# Designing a minibinder against a polyketide cyclase / dehydrase and lipid transport protein

The target is a polyketide cyclase / dehydrase and lipid transport protein.

Target sequence: MVRQNRALYVETTIEADIDEVWRLTQTPELHSRWDLRFSLIAPEADRSEGTDSPSRFRYERRLPFHTIRGTGVSLGERTGTGGARTSALVFSTRDPLSPLASGRGYWRYVPNADGSTTFTTGYDYVPFAGRAGALLDRVVLRRVVWWMTAWSFDRLRIWAETGTPPESWPIASVAAFWRADRPKASRCRSRPARAPRDHDAMSDAPASLAGLVQK

Starting binder sequence: MSDELRLLLSESLGDDYNADLEVYENDDYRFVVINGVVFPFSKDGPDGLDDLSEEQEAFLDDIEDEVDALFDKGKKNDSFVLSVLNAFVRR

Structure prediction before any mutation:
């Protein structure tokens, strides 16, 4: 079954070195603090099955009366030219209350000459509810998902640059428009969505995942 | 019997975002209604949206263009996203 690729793209420049951005984003206990999409990210129990096995994790999103649960696999990590790094993952859930049934994506870290880091994500996903969900995604959900990602990235930037923890900026801070220092999705860059593609889930994103999934 | 419609979702996303969304269902179909325009999806049919008519594609392209324009204008105050999040979380 071939899925159309509607990869999202979110990018920001963080005035912190790549090692600090990597630490805040690749440590599950720290990741869940800034990312609105997750309440918890935890590694599954370690296995001694082969040194090449992808890392497995579980995730949760807690809601007032329900907890969405899912699982994911880290597909690999690459170090590129000039100290750039890329990390990739896939995730899925069977929870019908999740707006996203499954997806995959990458994070890219590019150290800049001035000591800052350009942090980028590209990912695509399968909306819940089949064709109805796909239509609602096209009209509404996709923009909400972009916004949640971008706003989360801006909380990460504030944390990395100033030390102010993400808990100081809860989601209600969106309404604090008199505070110029609040997280804003508009501080992140996007690329306009392209027409859907039928063949390659990551065709509009860097091709790092294609090299990682050879088996 | 099988033609009885059950309403699953009805939301209006605010004055700045012209999207009135309704979802209905019976035994055979799920219907998505956007600003009065009906998209019937068979529950036994194929996945994806590859089979939309030229008229349906044109309508959706117009909706997407308007939504994108309003989303770009409105992201300073984020009010659209709060309305959508409230509608889904509180229900």

All structures and effects on binding described here are computed predictions, not measurements.

## A loop, the first helix and the sheet

The first step mutates Y to F at position 17, a binder loop residue that only grazes target V139. True or false: compared with the starting design, predicted binding changes very little.

True, so the starting design remains the baseline, the best design so far. F17 has no lasting contact with the target, though binder E64 gains a salt bridge to target R143. The tyrosine hydroxyl seems to contribute little.

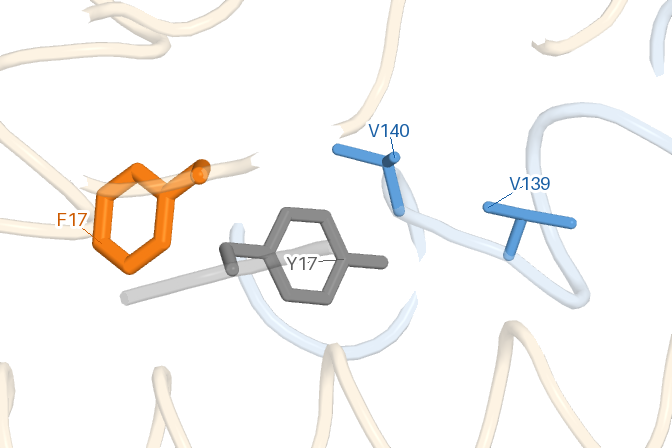
Y to F at position 17 near target V139 and V140, with the old side chain gray, the new one orange and target residues blue. Dashes in these pictures mark polar contacts in a single prediction; the discussion ignores those that don't recur across predictions.

In the binder's first helix, E64 lies against target R138 and forms a salt bridge with it. True or false: with E to M at position 64, the variant is predicted to bind less tightly than the baseline.

True, and by a wide margin, so E64 stays. The variant cannot be placed reliably on the target. Methionine is similarly long but uncharged, which suggests that pairing with arginine is what matters.

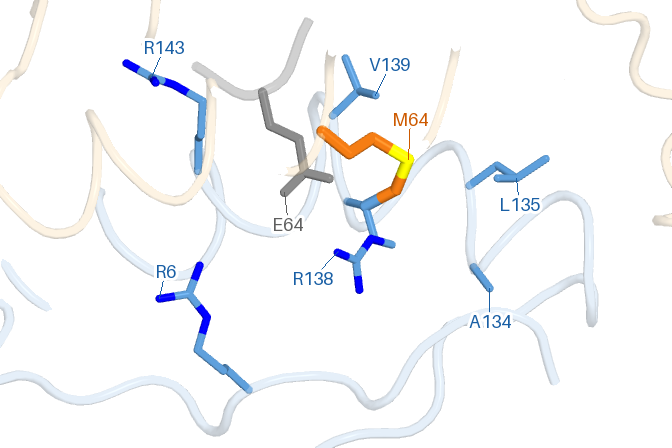
E to M at position 64, with target L135, R138, V139 and R143.

Binder I34, in the third strand, rests on target L135. Is the target expected to be bound less tightly after I to A at position 34?

Yes, much less tightly in the prediction, and I34 is kept. No trustworthy bound arrangement emerges. Alanine probably leaves a hollow in the hydrophobic surface that receives target L135, and it may also weaken the strand.

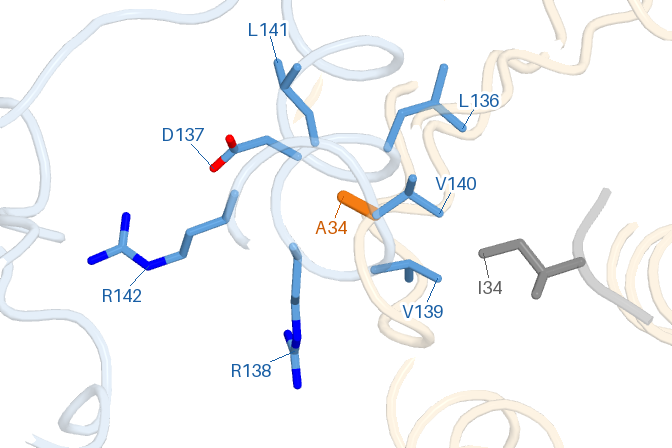
I to A at position 34, overlaid on the baseline pose beside target residues L136 through R142.

On the same strand, binder R30 touches target A132. True or false: R to F at position 30 leaves predicted binding almost unchanged.

False; predicted binding deteriorates, and the baseline stands. F30 still touches target A132 and also reaches A129, so the contacts alone do not explain the loss. This site may simply suit a flexible, charged side chain better than a rigid ring.

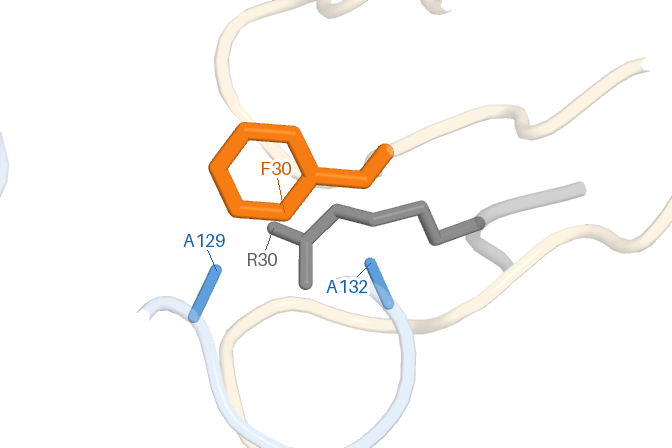
R to F at position 30, with target A129 and A132.

Binder A19, in the second strand, makes no consistent contact with the target. True or false: the variant with A to L at position 19 is modelled to bind less tightly than the baseline.

False; it is modelled to bind more tightly and becomes the baseline. L19 reaches target V139, while binder F80 now meets target V140 and binder V81 meets target V144. The longer nonpolar side chain probably fills space that alanine leaves open and helps seat the binder on these valines.

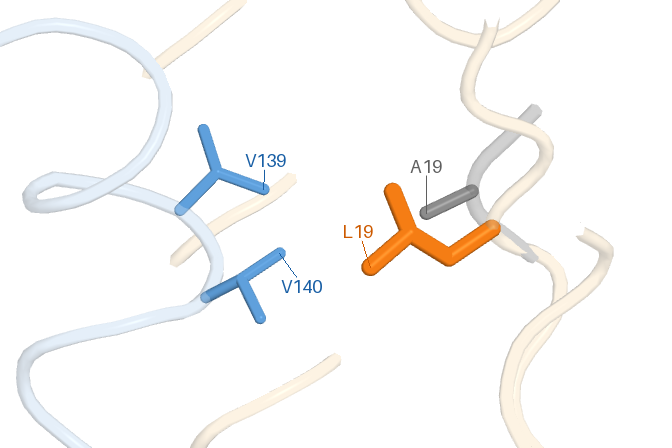
A to L at position 19, with target V139 and V140.

## Facing the target's arginines

In this baseline, binder E64 leans on target R138 and forms salt bridges with both R138 and R143. Does the prediction show looser binding after E to P at position 64?

Yes, predicted binding is far looser, so the mutation is dropped. The binder finds no dependable position on the target. Like methionine, proline removes the negative charge, and because it lacks a backbone NH it probably disturbs the helix too.

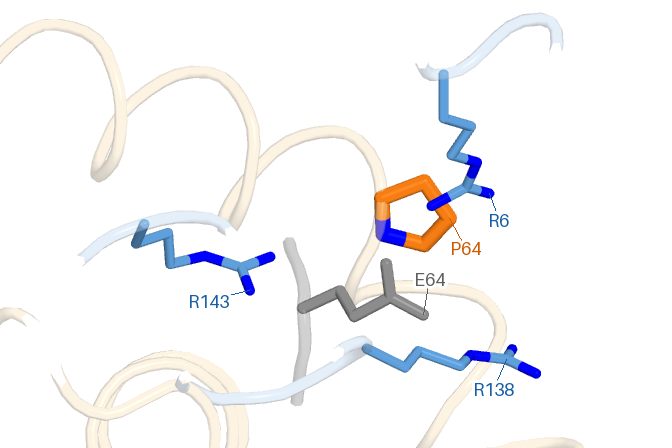
E to P at position 64, overlaid on the baseline pose with target R6, R138 and R143.

Binder G48 sits in a loop and hydrogen bonds to target R131 through its backbone. True or false: G to Y at position 48 makes little difference to computed binding.

False; computed binding falls sharply, and G48 stays. The modelled complex is too uncertain to read contacts from. Glycine allows backbone angles that other residues resist, so a bulky tyrosine may reshape the loop or crowd target R131.

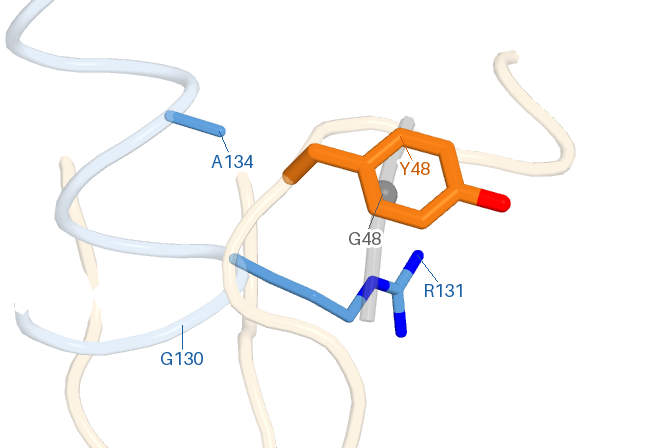
G to Y at position 48, overlaid on the baseline pose with target G130, R131 and A134.

Binder L60, in the first helix, nestles against target L135 and R138. True or false: L to F at position 60 gives weaker predicted binding than the baseline.

True; it is predicted to be much weaker, and L60 is retained. F60 keeps both contacts and adds target V139, but binder V81 loses target V144. The larger ring may wedge the partners apart enough to loosen packing elsewhere.

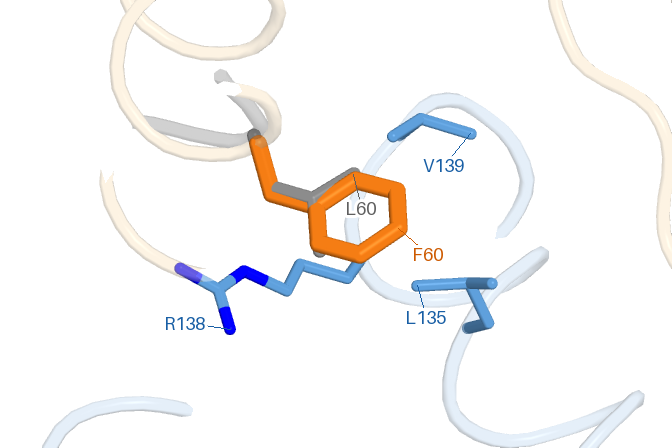
L to F at position 60, with target L135, R138 and V139.

Further along that helix, binder V67 lies against target R143. Should we expect the target to be bound less tightly after V to I at position 67?

No, predicted binding is about equal, and the baseline keeps V67. I67 touches the same arginine, and binder D78 picks up a salt bridge to target R182. The site appears to have room for an extra carbon without benefiting from it.

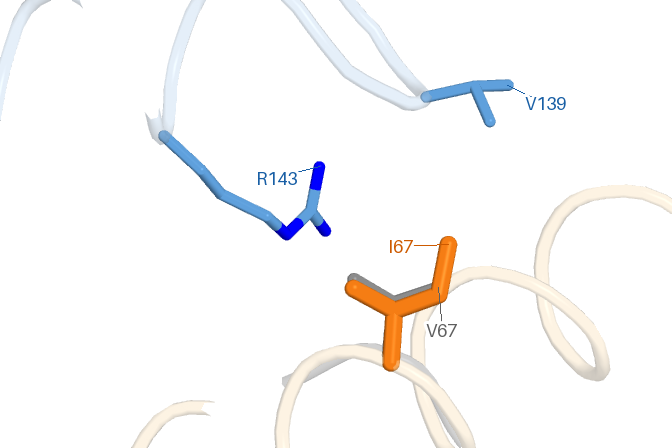
V to I at position 67, with target V139 and R143.

## The binder's second helix

Binder D78 hydrogen bonds to target W147 and touches target V174. True or false: compared with the baseline, D to E at position 78 changes predicted binding very little.

False; predicted binding improves, and E78 joins L19 in the baseline. E78 lies against target W147 and V174 and forms a salt bridge with target R182, while binder N77 takes over the hydrogen bond to W147. The longer side chain probably makes these interactions easier to combine. The bridge alone may not explain the gain, since it also appears in the previous step without benefit.

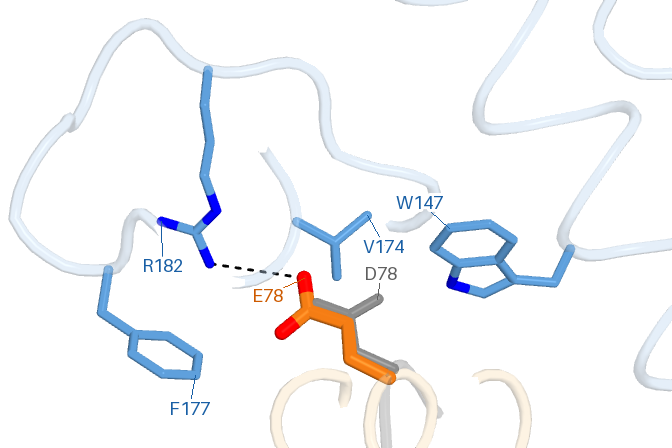
D to E at position 78, with target W147, V174, F177 and R182.

Binder L85, in the same helix, has no persistent target contact. True or false: with L to V at position 85, the variant is expected to bind less tightly than the baseline.

True, predicted binding is weaker, so L85 stays. V85 also lacks a lasting contact, but other residues shift: binder N77 loses target W147, and binder I34 and I63 meet target V139 in place of L19. The effect looks indirect, perhaps because valine, shorter and less suited to helices, alters the binder's own packing.

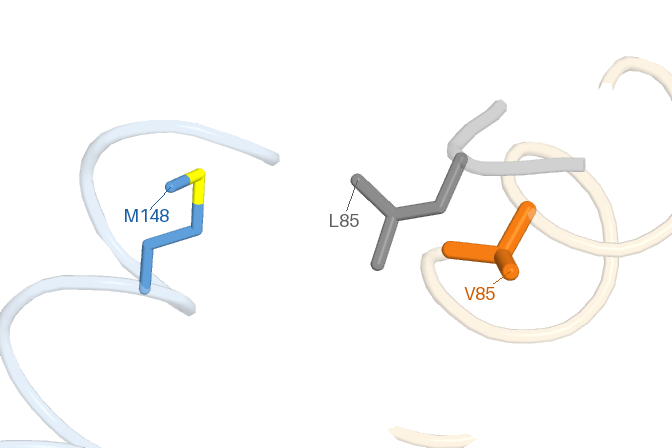
L to V at position 85, with target M148.

## Around target L135 and V139

Binder L19 rests against target V139. Will modelled binding be looser after L to Q at position 19?

Yes, far looser in the model, and L19 remains. Q19 has no stable hold on the target. Binder L13 loses target V140 and binder N77 loses its hydrogen bond to target W147, although binder I34 and I63 now touch target V139. Taken with the alanine result, this suggests that position 19 needs both reach and hydrophobicity.

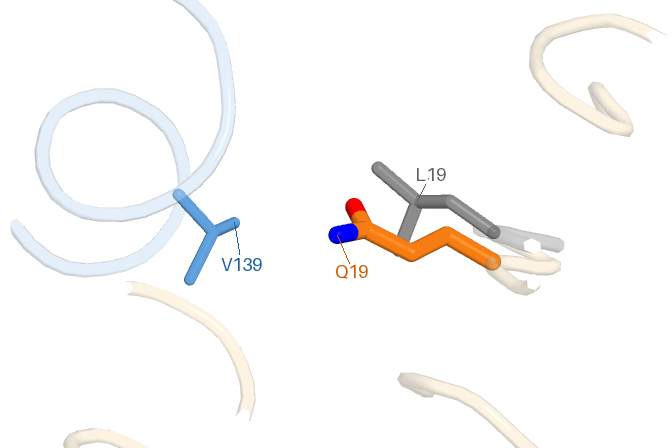
L to Q at position 19, with target V139.

Binder L60 contacts target L135 and R138. True or false: L to I at position 60 has little effect on predicted binding.

False; predicted binding worsens, and the baseline is unchanged. I60 keeps those contacts and reaches target V139, as do binder I34 and I63. However, binder L19 loses target V139, binder E64 its bridge to target R143, and binder N77 its hydrogen bond to target W147. Since phenylalanine also does worse, leucine's shape seems to matter beyond its hydrophobicity.

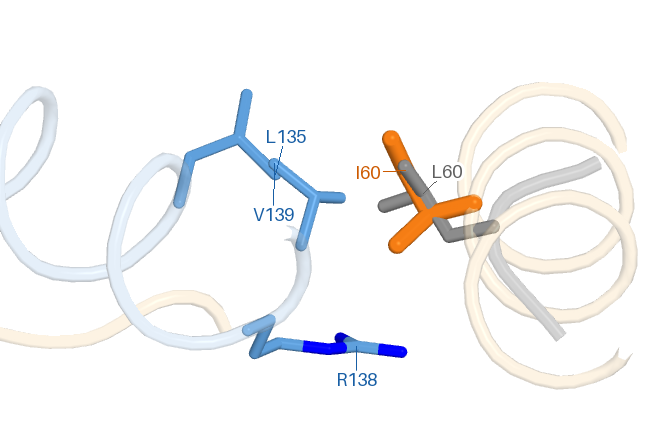
L to I at position 60, with target L135, R138 and V139.

## Around target W147, V174 and L63

Binder E78 touches target W147 and V174 and pairs with target R182. True or false: the variant with E to L at position 78 is computed to bind less tightly than the baseline.

True; the computed loss is large, so E78 is kept. Of those target residues, L78 retains only V174, and binder E64 loses its bridge to target R143. Alongside the aspartate result, this points to a need for both negative charge and length.

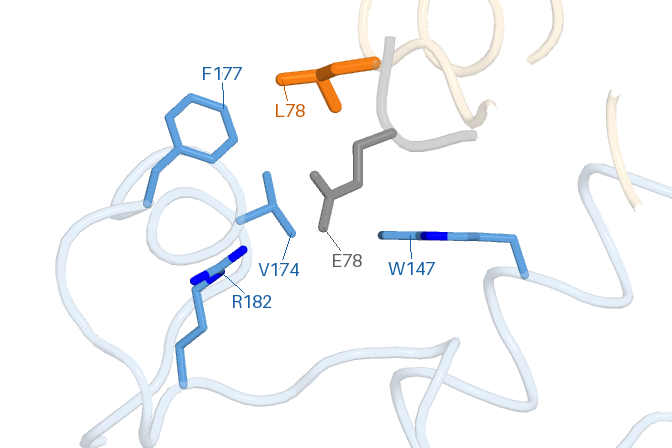
E to L at position 78, with target W147, V174, F177 and R182.

Binder F88, in the second helix, sits against L63 in a strand of the target. Is the target predicted to be held less tightly after F to I at position 88?

Yes, the predicted hold is much weaker, and F88 stays. No credible placement of the variant is found. The smaller, branched isoleucine may fail to reach target L63 or to support the binder's core as the ring could.

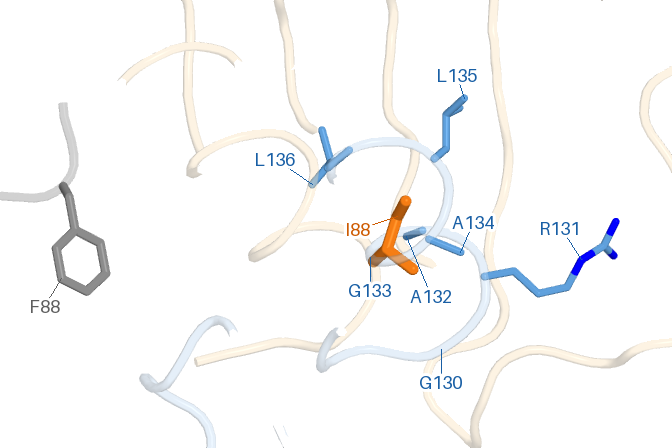
F to I at position 88, overlaid on the baseline pose with target residues G130 through L136.

## What this target wants from a binder

The best design carries A to L at position 19 and D to E at position 78. It is predicted to bind far better than the starting design, and its interface is modelled with confidence.

Final binder sequence: MSDELRLLLSESLGDDYNLDLEVYENDDYRFVVINGVVFPFSKDGPDGLDDLSEEQEAFLDDIEDEVDALFDKGKKNESFVLSVLNAFVRR

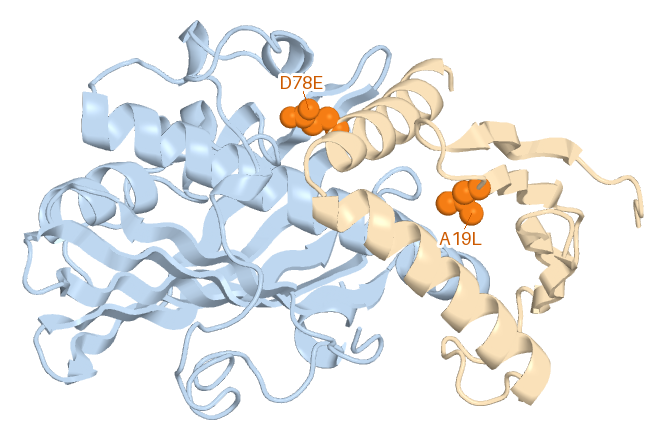
The whole final complex, with the target pale blue, the binder pale orange and the side chains that differ from the start as orange spheres.

The predictions favor a closely fitted nonpolar surface against target L135, L136, V139, V140 and V144. On the binder, that means leucine at 19 and 60 and isoleucine at 34, with phenylalanine at 88 meeting target L63.

Around this surface, they favor acidic side chains facing the target's arginines: binder E64 for target R138 and R143, and binder E78 for target R182, where it also lies against W147 and V174. Binder D51, E57, D61 and D68 form further modelled salt bridges, though no step tests them. Glycine is favored at position 48, whose backbone meets target R131.

The predictions argue against removing the charge at binder position 64 or 78, making 19 polar, shrinking 34 or 88, reshaping 60, or placing an aromatic ring at 30 or 48. Even binder L85, with no lasting target contact, is better kept. Conservative mutations at 17 and 67 are tolerated but bring no clear gain, and an added contact is no guarantee of tighter predicted binding, especially when others are lost.